# Reading a nanobody interface with a bacterial antidote protein

Target, a bacterial XRE-family plasmid maintenance system antidote protein: MFMRAVHPGQVLKDELGELGITPTEFSRQIEVPPNRVSQIIAGKRSITGDTALRFGHWFGTDPQFWLNLQAQFDLAQADKETGDTIRHLPTRASLPPQPEQPRIV

Starting nanobody: EVQLVESGGGLVQAGGSLRLSCAASGFNFRLNFMGWYRQAPGKQRVVVASIVSPKYTNYPDSVKGRFTISRDNAKNTVYLQMNSLKPEDTAVYYCAKPTSGNFNELHWGQGTQVTVSS

Predicted complex (target, then binder):
């Protein structure tokens, strides 16, 4: 169920706000351009493996946390855009039984 | 060692309220997924609330508007406020977190019984 449709940048923004650190200072401490952090917070940039490692190290948490948030957001966005179309596609279970292939004797 | 200890369960009349608490230790509480699950007799455990941050929470439709998950980072505690309780809310309630971000493997508390009488 239950990590739906929030960009990980919103979580980052909330956490930095609670800690009282600016995105600019956070960027300096994790040695990335301030534009990367601001774009993530704005929901315009995805979290990649390198970014997740830097966030995980700085926060003292599992980097996988950030990648999981990103993956859930990506799936929710894709579902919104094409989910109805995809749900009408066939599945493996709807394949008819296949005839046996001839064997060369 | 990860420990999750639930408390606050009990017997309550339908329409009543309870607040459950989950005291957490042994991990970085602040940036972790936390959830409440329940298991009714003869049924599977199902999620009833999840939280990542104070503003990001999720609920199934069956409890939406009645249950509120929250956390207190200073006390390393997750809460479940349960209002307008119904007999079908009767279950053992568990606090849980994923292991290393793997939602298929969870650390569980011991559970606390909630019984709602009609």
């Amino acid at each position: 169920m239950f990590m739906r449709a929030v960009h990980p940048g919103q979580v980052l923004k909330d956490e930095l706000g609670e800690l009282g650190i600016t995105p600019t200072e956070f960027s300096r401490q994790i040695e990335v351009p301030p534009n990367r952090v601001s774009q993530i917070i704005a929901g315009k940039r995805s979290i990649t493996g390198d970014t997740a490692l830097r966030f995980g190290h700085w926060f003292g948490t599992d980097p996988q946390f950030w990648l999981n948030l990103q993956a859930q957001f990506d799936l929710a966005q894709a579902d919104k855009e094409t989910g109805d179309t995809i749900r009408h596609l066939p599945t493996r279970a709807s394949l008819p039984p296949q005839p046996e292939q001839p064997r060369i004797v | 060692e990860v420990q999750l200890v639930e408390s606050g369960g009990g017997l309550v009349q339908a329409g009543g309220s309870l607040r459950l608490s989950c005291a957490a230790s042994g991990f970085n509480f602040r940036l972790n997924f936390m959830g409440w699950y329940r298991q009714a007799p003869g049924k599977q455990r199902v999620v009833v609330a999840s939280i990542v941050s104070p503003k990001y929470t999720n609920y199934p439709d069956s409890v939406k508007g009645r249950f509120t998950i929250s956390r207190d980072n200073a006390k390393n505690t997750v809460y479940l406020q349960m209002n307008s309780l119904k007999p079908e809310d009767t279950a053992v309630y568990y606090c849980a977190k994923p292991t290393s971000g793997n939602f298929n493997e969870l650390h569980w508390g011991q559970g606390t019984q909630v019984t709602v009488s009609s």

Numbering is sequential along each chain rather than by an antibody scheme. All structures and binding outcomes here were computed, and none was measured experimentally.

The site combined the target's N-terminal loop, a helix bearing acidic Asp14, Glu15 and Glu18, and a hydrophobic patch around Phe59, Phe65, Trp66 and Leu69. The nanobody's CDR1 met the helix and patch, CDR2 lay along the N-terminal loop, and CDR3 reached target Asn68. Each mutant was built on and compared with the template, the best design so far. Residues below are the nanobody's unless marked as the target's.

## CDR2 and the target's N-terminal loop

Asn58 to Asp with Phe103 to Trp gave a predicted gain and became the template. In CDR2, Asn58 had only grazed the target, whereas Asp58 packed against target Met3 and Arg4, forming a salt bridge to that arginine and a hydrogen bond to its backbone. In CDR3, Trp103 rested on target Asn68 as phenylalanine had. The charge pair plausibly helped, though neither edit was tested alone.

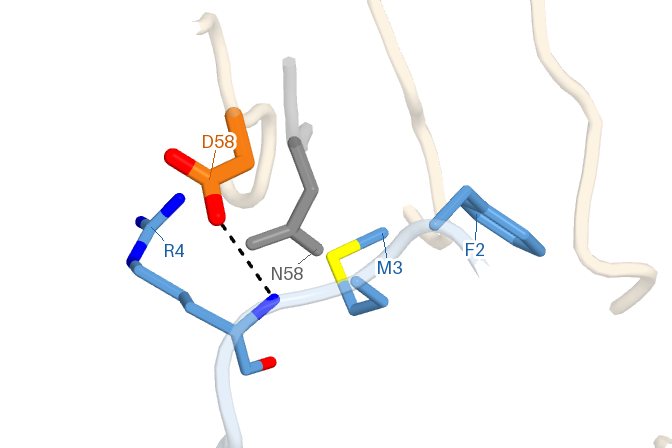
Asn58 to Asp near target Phe2, Met3 and Arg4, with the old side chain gray, the new orange and target residues blue. Here and below, any dashes link polar atoms that lie close in one sampled model; the discussion ignores those that don't recur across predictions.

Ile51 to Phe with Asp58 to Leu ranked worse. Leucine kept the packing but could not make aspartate's polar contacts with target Arg4, and position 51 lost its faint touch on target Met3. The nanobody also shifted, trading contacts in CDR1 and CDR3, so the missing charge may be only part of the explanation.

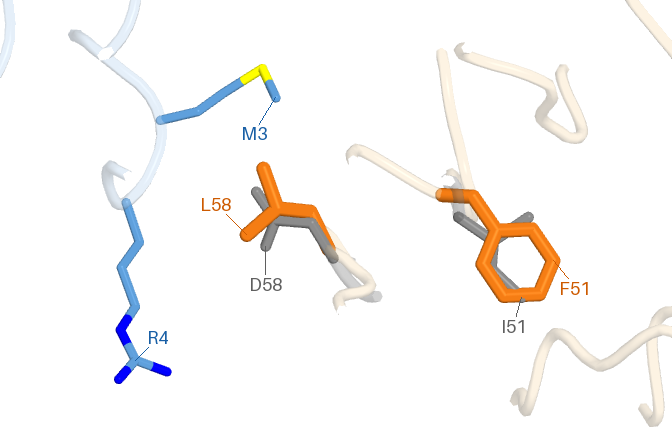
Asp58 to Leu and Ile51 to Phe near target Met3 and Arg4, with the old binder laid onto the new pose.

## CDR1 and the neighboring loops

Phe33 to Met with Val52 to Ala caused a large predicted loss. Phe33 in CDR1 had touched target Met3 and Leu69, and Val52 in CDR2 target Met3 and Phe65. Trimming both may have hollowed out this hydrophobic cluster, but the mutant could not be placed reliably.

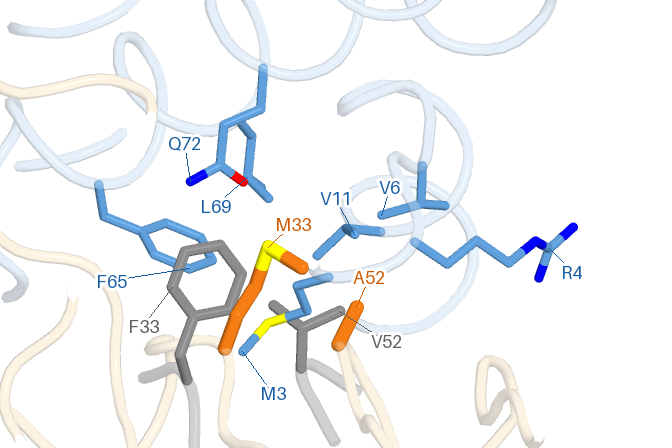
Phe33 to Met and Val52 to Ala near target Met3, Phe65 and Leu69.

Phe33 to Thr with Pro54 to Ser ranked about the same, and the template stayed. Thr33 retained target Met3 but not Leu69, while Ser54 lost proline's packing on the acidic helix. Elsewhere, hydrogen bonds to target Arg4 disappeared, perhaps offset by new CDR2 packing and a bond from Ser53 to target Glu15.

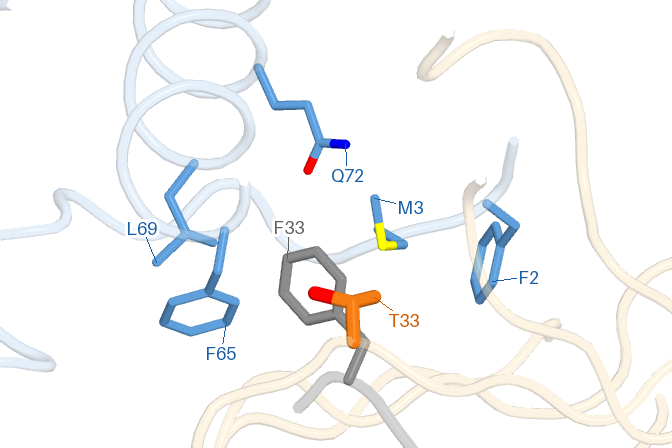
Phe33 to Thr near target Met3, Phe65 and Leu69.

With Asn32 to Tyr and Phe33 to Leu, predicted affinity was far lower. Asn32 had just brushed target Phe65, so a bulky ring might have crowded CDR1. Without a dependable pose, that remained conjecture.

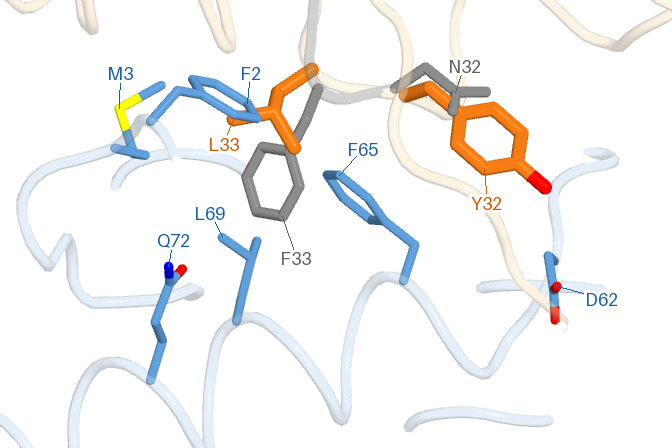
Asn32 to Tyr and Phe33 to Leu, laid onto the earlier pose, near target Met3, Asp62 and Phe65.

Tyr56 to Phe left predicted affinity essentially unchanged and was not kept. Removing this CDR2 hydroxyl cost a hydrogen bond to target Gln10, but the ring stayed against target Val6 and Gln10 and added Val11. Tyr37 also reached target Phe2. The added packing apparently balanced the lost bond.

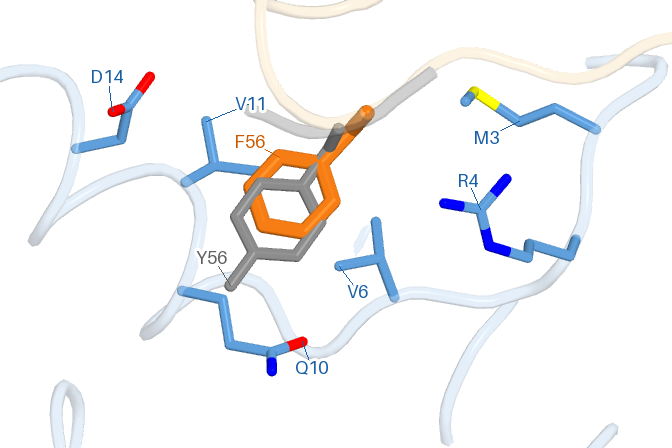
Tyr56 to Phe near target Val6, Gln10 and Val11.

Leu106 to Phe was computed to be neutral and was set aside. The larger CDR3 side chain reached target Met1, where leucine had made no lasting contact. Touching a probably mobile chain end may have been worth little.

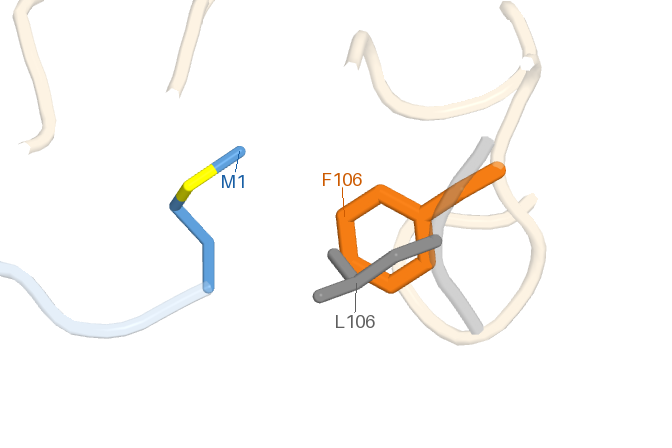
Leu106 to Phe near target Met1.

## The acidic helix

Arg30 to Glu with Phe33 to Trp made the modelled interaction much weaker, leaving no trustworthy pose. Arg30 in CDR1 had formed a salt bridge with target Glu15, which glutamate would be expected to repel. Tryptophan may also have been too large beside target Met3.

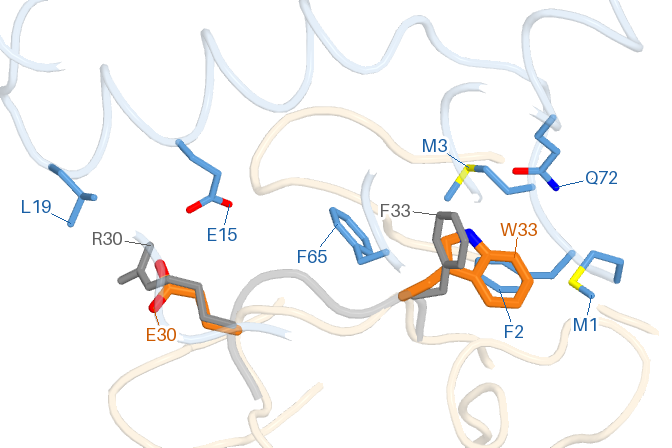
Arg30 to Glu and Phe33 to Trp, laid onto the earlier pose, near target Met3, Glu15 and Phe65.

Arg30 to Ser with Ser53 to Leu ranked far worse, and its placement was uncertain. Serine could not replace the salt bridge, and leucine could not replace Ser53's hydrogen bond to target Asp14. Both mutants lacking Arg30 thus fared badly, suggesting that its charge mattered, although each carried a second edit.

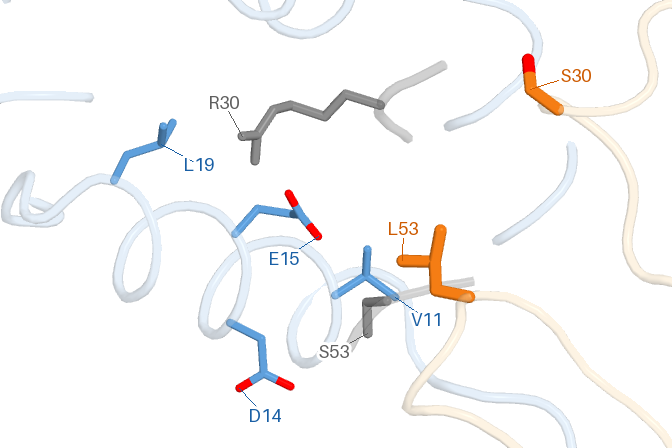
Arg30 to Ser and Ser53 to Leu near target Asp14 and Glu15.

## CDR3 and the hydrophobic patch

Gly101 to Ala with Asn104 to Ser made no appreciable difference to the ranking and was not carried forward. Neither CDR3 position had held a stable contact, and afterwards Ala101 merely skimmed target Asn68, consistent with peripheral roles.

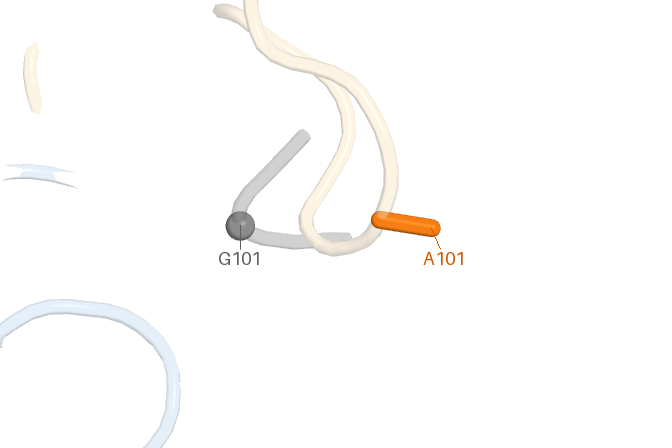
Gly101 to Ala, with the old binder laid onto the new pose.

Phe33 to Ala with Asn102 to Tyr was computed to be strongly unfavorable, and no credible complex emerged. Alanine may have been too short to cover target Met3. Asn102 had made no persistent contact, but tyrosine there could have disturbed CDR3.

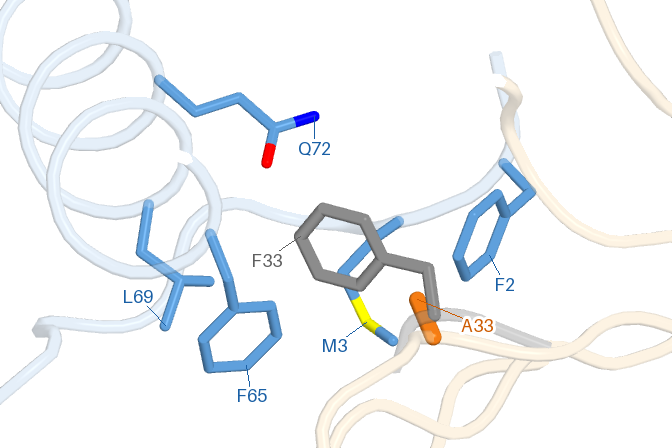
Phe33 to Ala, laid onto the earlier pose, near target Met3, Phe65 and Leu69.

Phe33 to Leu with Ser53 to Gly ranked better and became the template. Leu33 kept target Met3 but gave up Leu69, while Gly53 lost the contacts with target Asp14 and only approached target Val11. These contacts did not explain the gain. Leucine was evidently acceptable here, casting suspicion on Tyr32 in the earlier Leu33 mutant.

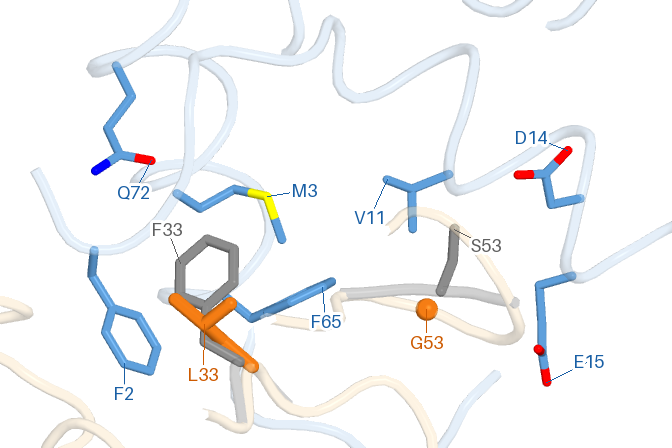
Phe33 to Leu and Ser53 to Gly near target Met3, Val11 and Asp14.

Leu31 to Arg with Asp58 to Glu brought a large predicted loss and no reliable pose. Leu31 in CDR1 had nestled among target Glu15, Phe59, Thr61, Phe65 and Trp66. Burying a charge in this largely aromatic pocket seemed the likelier problem, though the longer acid at 58 might have fitted target Arg4 poorly.

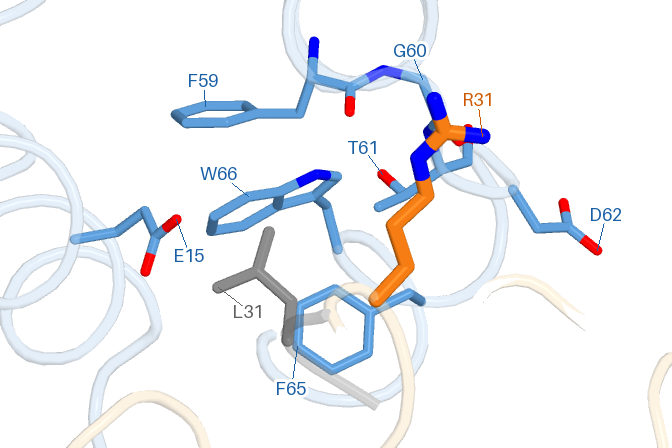
Leu31 to Arg, laid onto the earlier pose, near target Phe59, Phe65 and Trp66.

After Val52 to Ile and Ser100 to Ala, the modelled interaction got weaker. Ile52 kept target Met3 and Phe65 and added Leu69, while Ala100 in CDR3 lost serine's hydrogen bond to target Asp62. The lost bond may have outweighed the added packing, or isoleucine may have crowded the cluster.

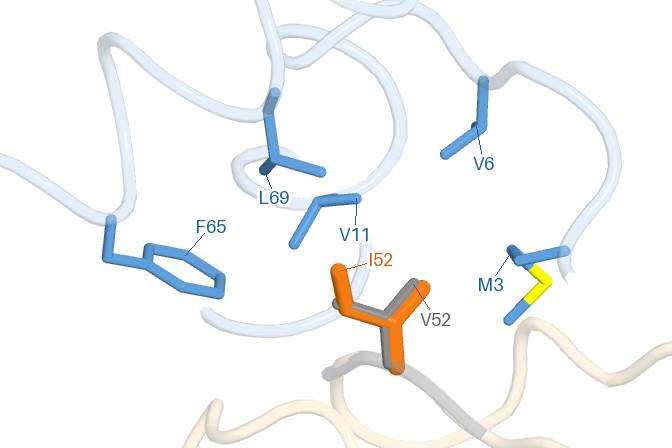
Val52 to Ile near target Met3, Phe65 and Leu69.

## Around target Met3 and Gly60

Tyr56 to Phe, made on the current template, gave higher predicted affinity and was carried forward. The ring kept target Met3 and Val6 and added packing against target Arg4. Unlike in the earlier, neutral test, Tyr56 had no hydrogen bond to target Gln10 in this template, so its hydroxyl was probably cheaper to remove. The same edit had a different value in a different background.

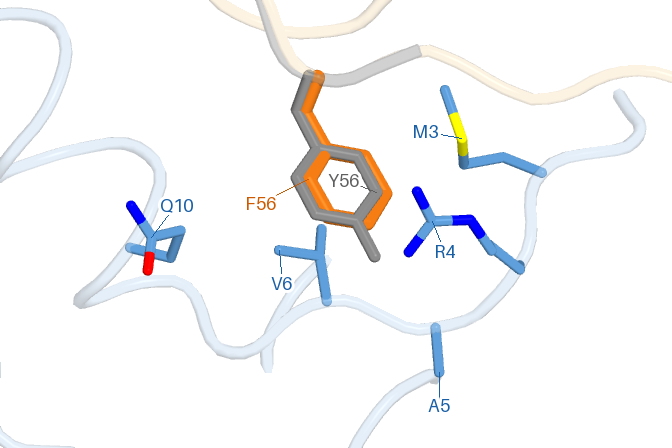
Tyr56 to Phe near target Met3, Arg4 and Val6.

Val52 to Trp with Ser100 to His ranked far worse and could not be positioned with confidence. Tryptophan probably overfilled valine's space against target Met3 and Phe65, and histidine may have disrupted the hydrogen bond to target Asp62.

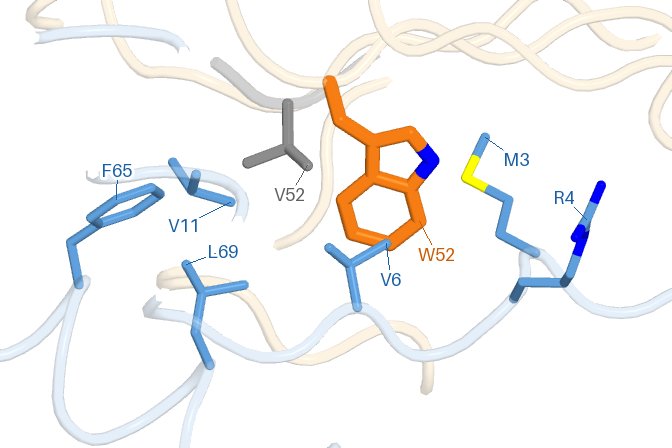
Val52 to Trp near target Met3, Val6 and Phe65.

Asn28 to Tyr produced a large predicted loss. This CDR1 asparagine had hydrogen-bonded to the backbone of target Gly60, whereas tyrosine simply lay against target Gly60 and Thr61. A new backbone bond from Gly101 to target Asn68 did not compensate. This single edit suggested that a short polar side chain suited the target loop better than a ring.

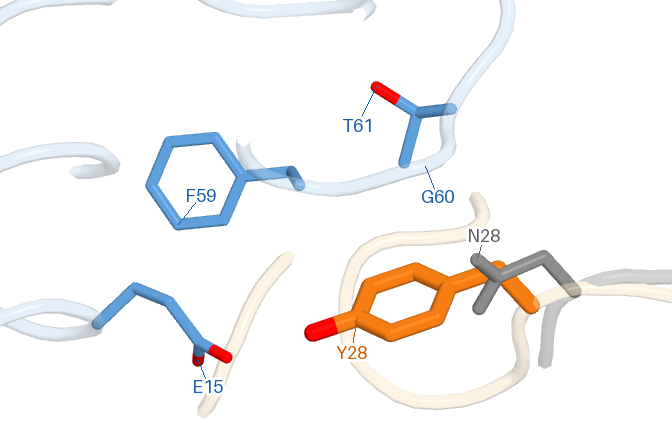
Asn28 to Tyr near target Phe59, Gly60 and Thr61.

Ile51 to Leu was computed to be unfavorable. A marginal contact with target Met3 vanished, as did a backbone hydrogen bond between Trp103 and target Met1. Ile51 may have supported the nanobody's shape, which would also fit the earlier loss involving Phe51.

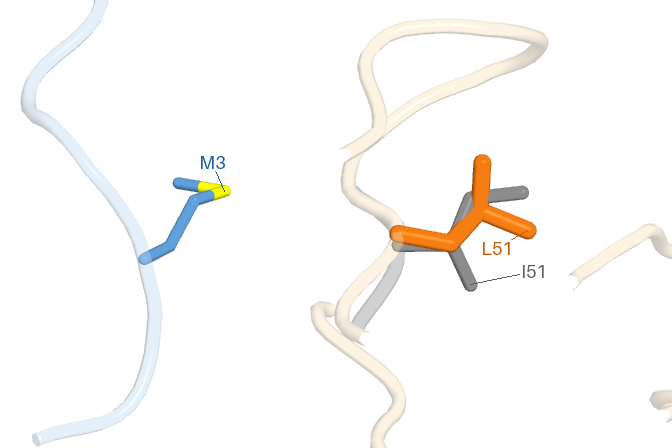
Ile51 to Leu near target Met3.

## The whole interface

The best design carried Phe33 to Leu, Ser53 to Gly, Tyr56 to Phe, Asn58 to Asp and Phe103 to Trp. It ranked far better than the start, and its interface was predicted with moderate confidence.

Final nanobody: EVQLVESGGGLVQAGGSLRLSCAASGFNFRLNLMGWYRQAPGKQRVVVASIVGPKFTDYPDSVKGRFTISRDNAKNTVYLQMNSLKPEDTAVYYCAKPTSGNWNELHWGQGTQVTVSS

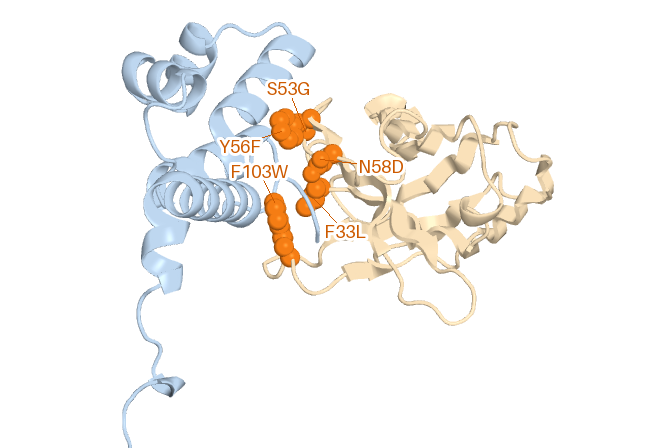
The final complex, with the target pale blue, the binder pale orange and side chains that differ from the start as orange spheres.

The predictions favored a hydrophobic center of modest-sized side chains: Leu31 in the aromatic pocket, and Leu33 and Val52 against target Met3. Rings suited the flanks, with Phe56 on the target's N-terminal loop and Trp103 against target Phe65, Asn68, Leu69 and Gln72. Around these, the favored designs paired positive Arg30 with target Glu15 and negative Asp58 with target Arg4. Short polar residues supplied hydrogen bonds: Asn28 and Ser50 to the backbone of target Gly60 and Phe2, respectively, and Ser100 to target Asp62.

The predictions argued directly against tyrosine at 28 and leucine at 51. Less directly, through paired edits, they discouraged removing either salt bridge, placing a charge at 31, adding a bulky ring at 32, replacing Ser100, and going as small as alanine or as large as tryptophan at 33 or 52.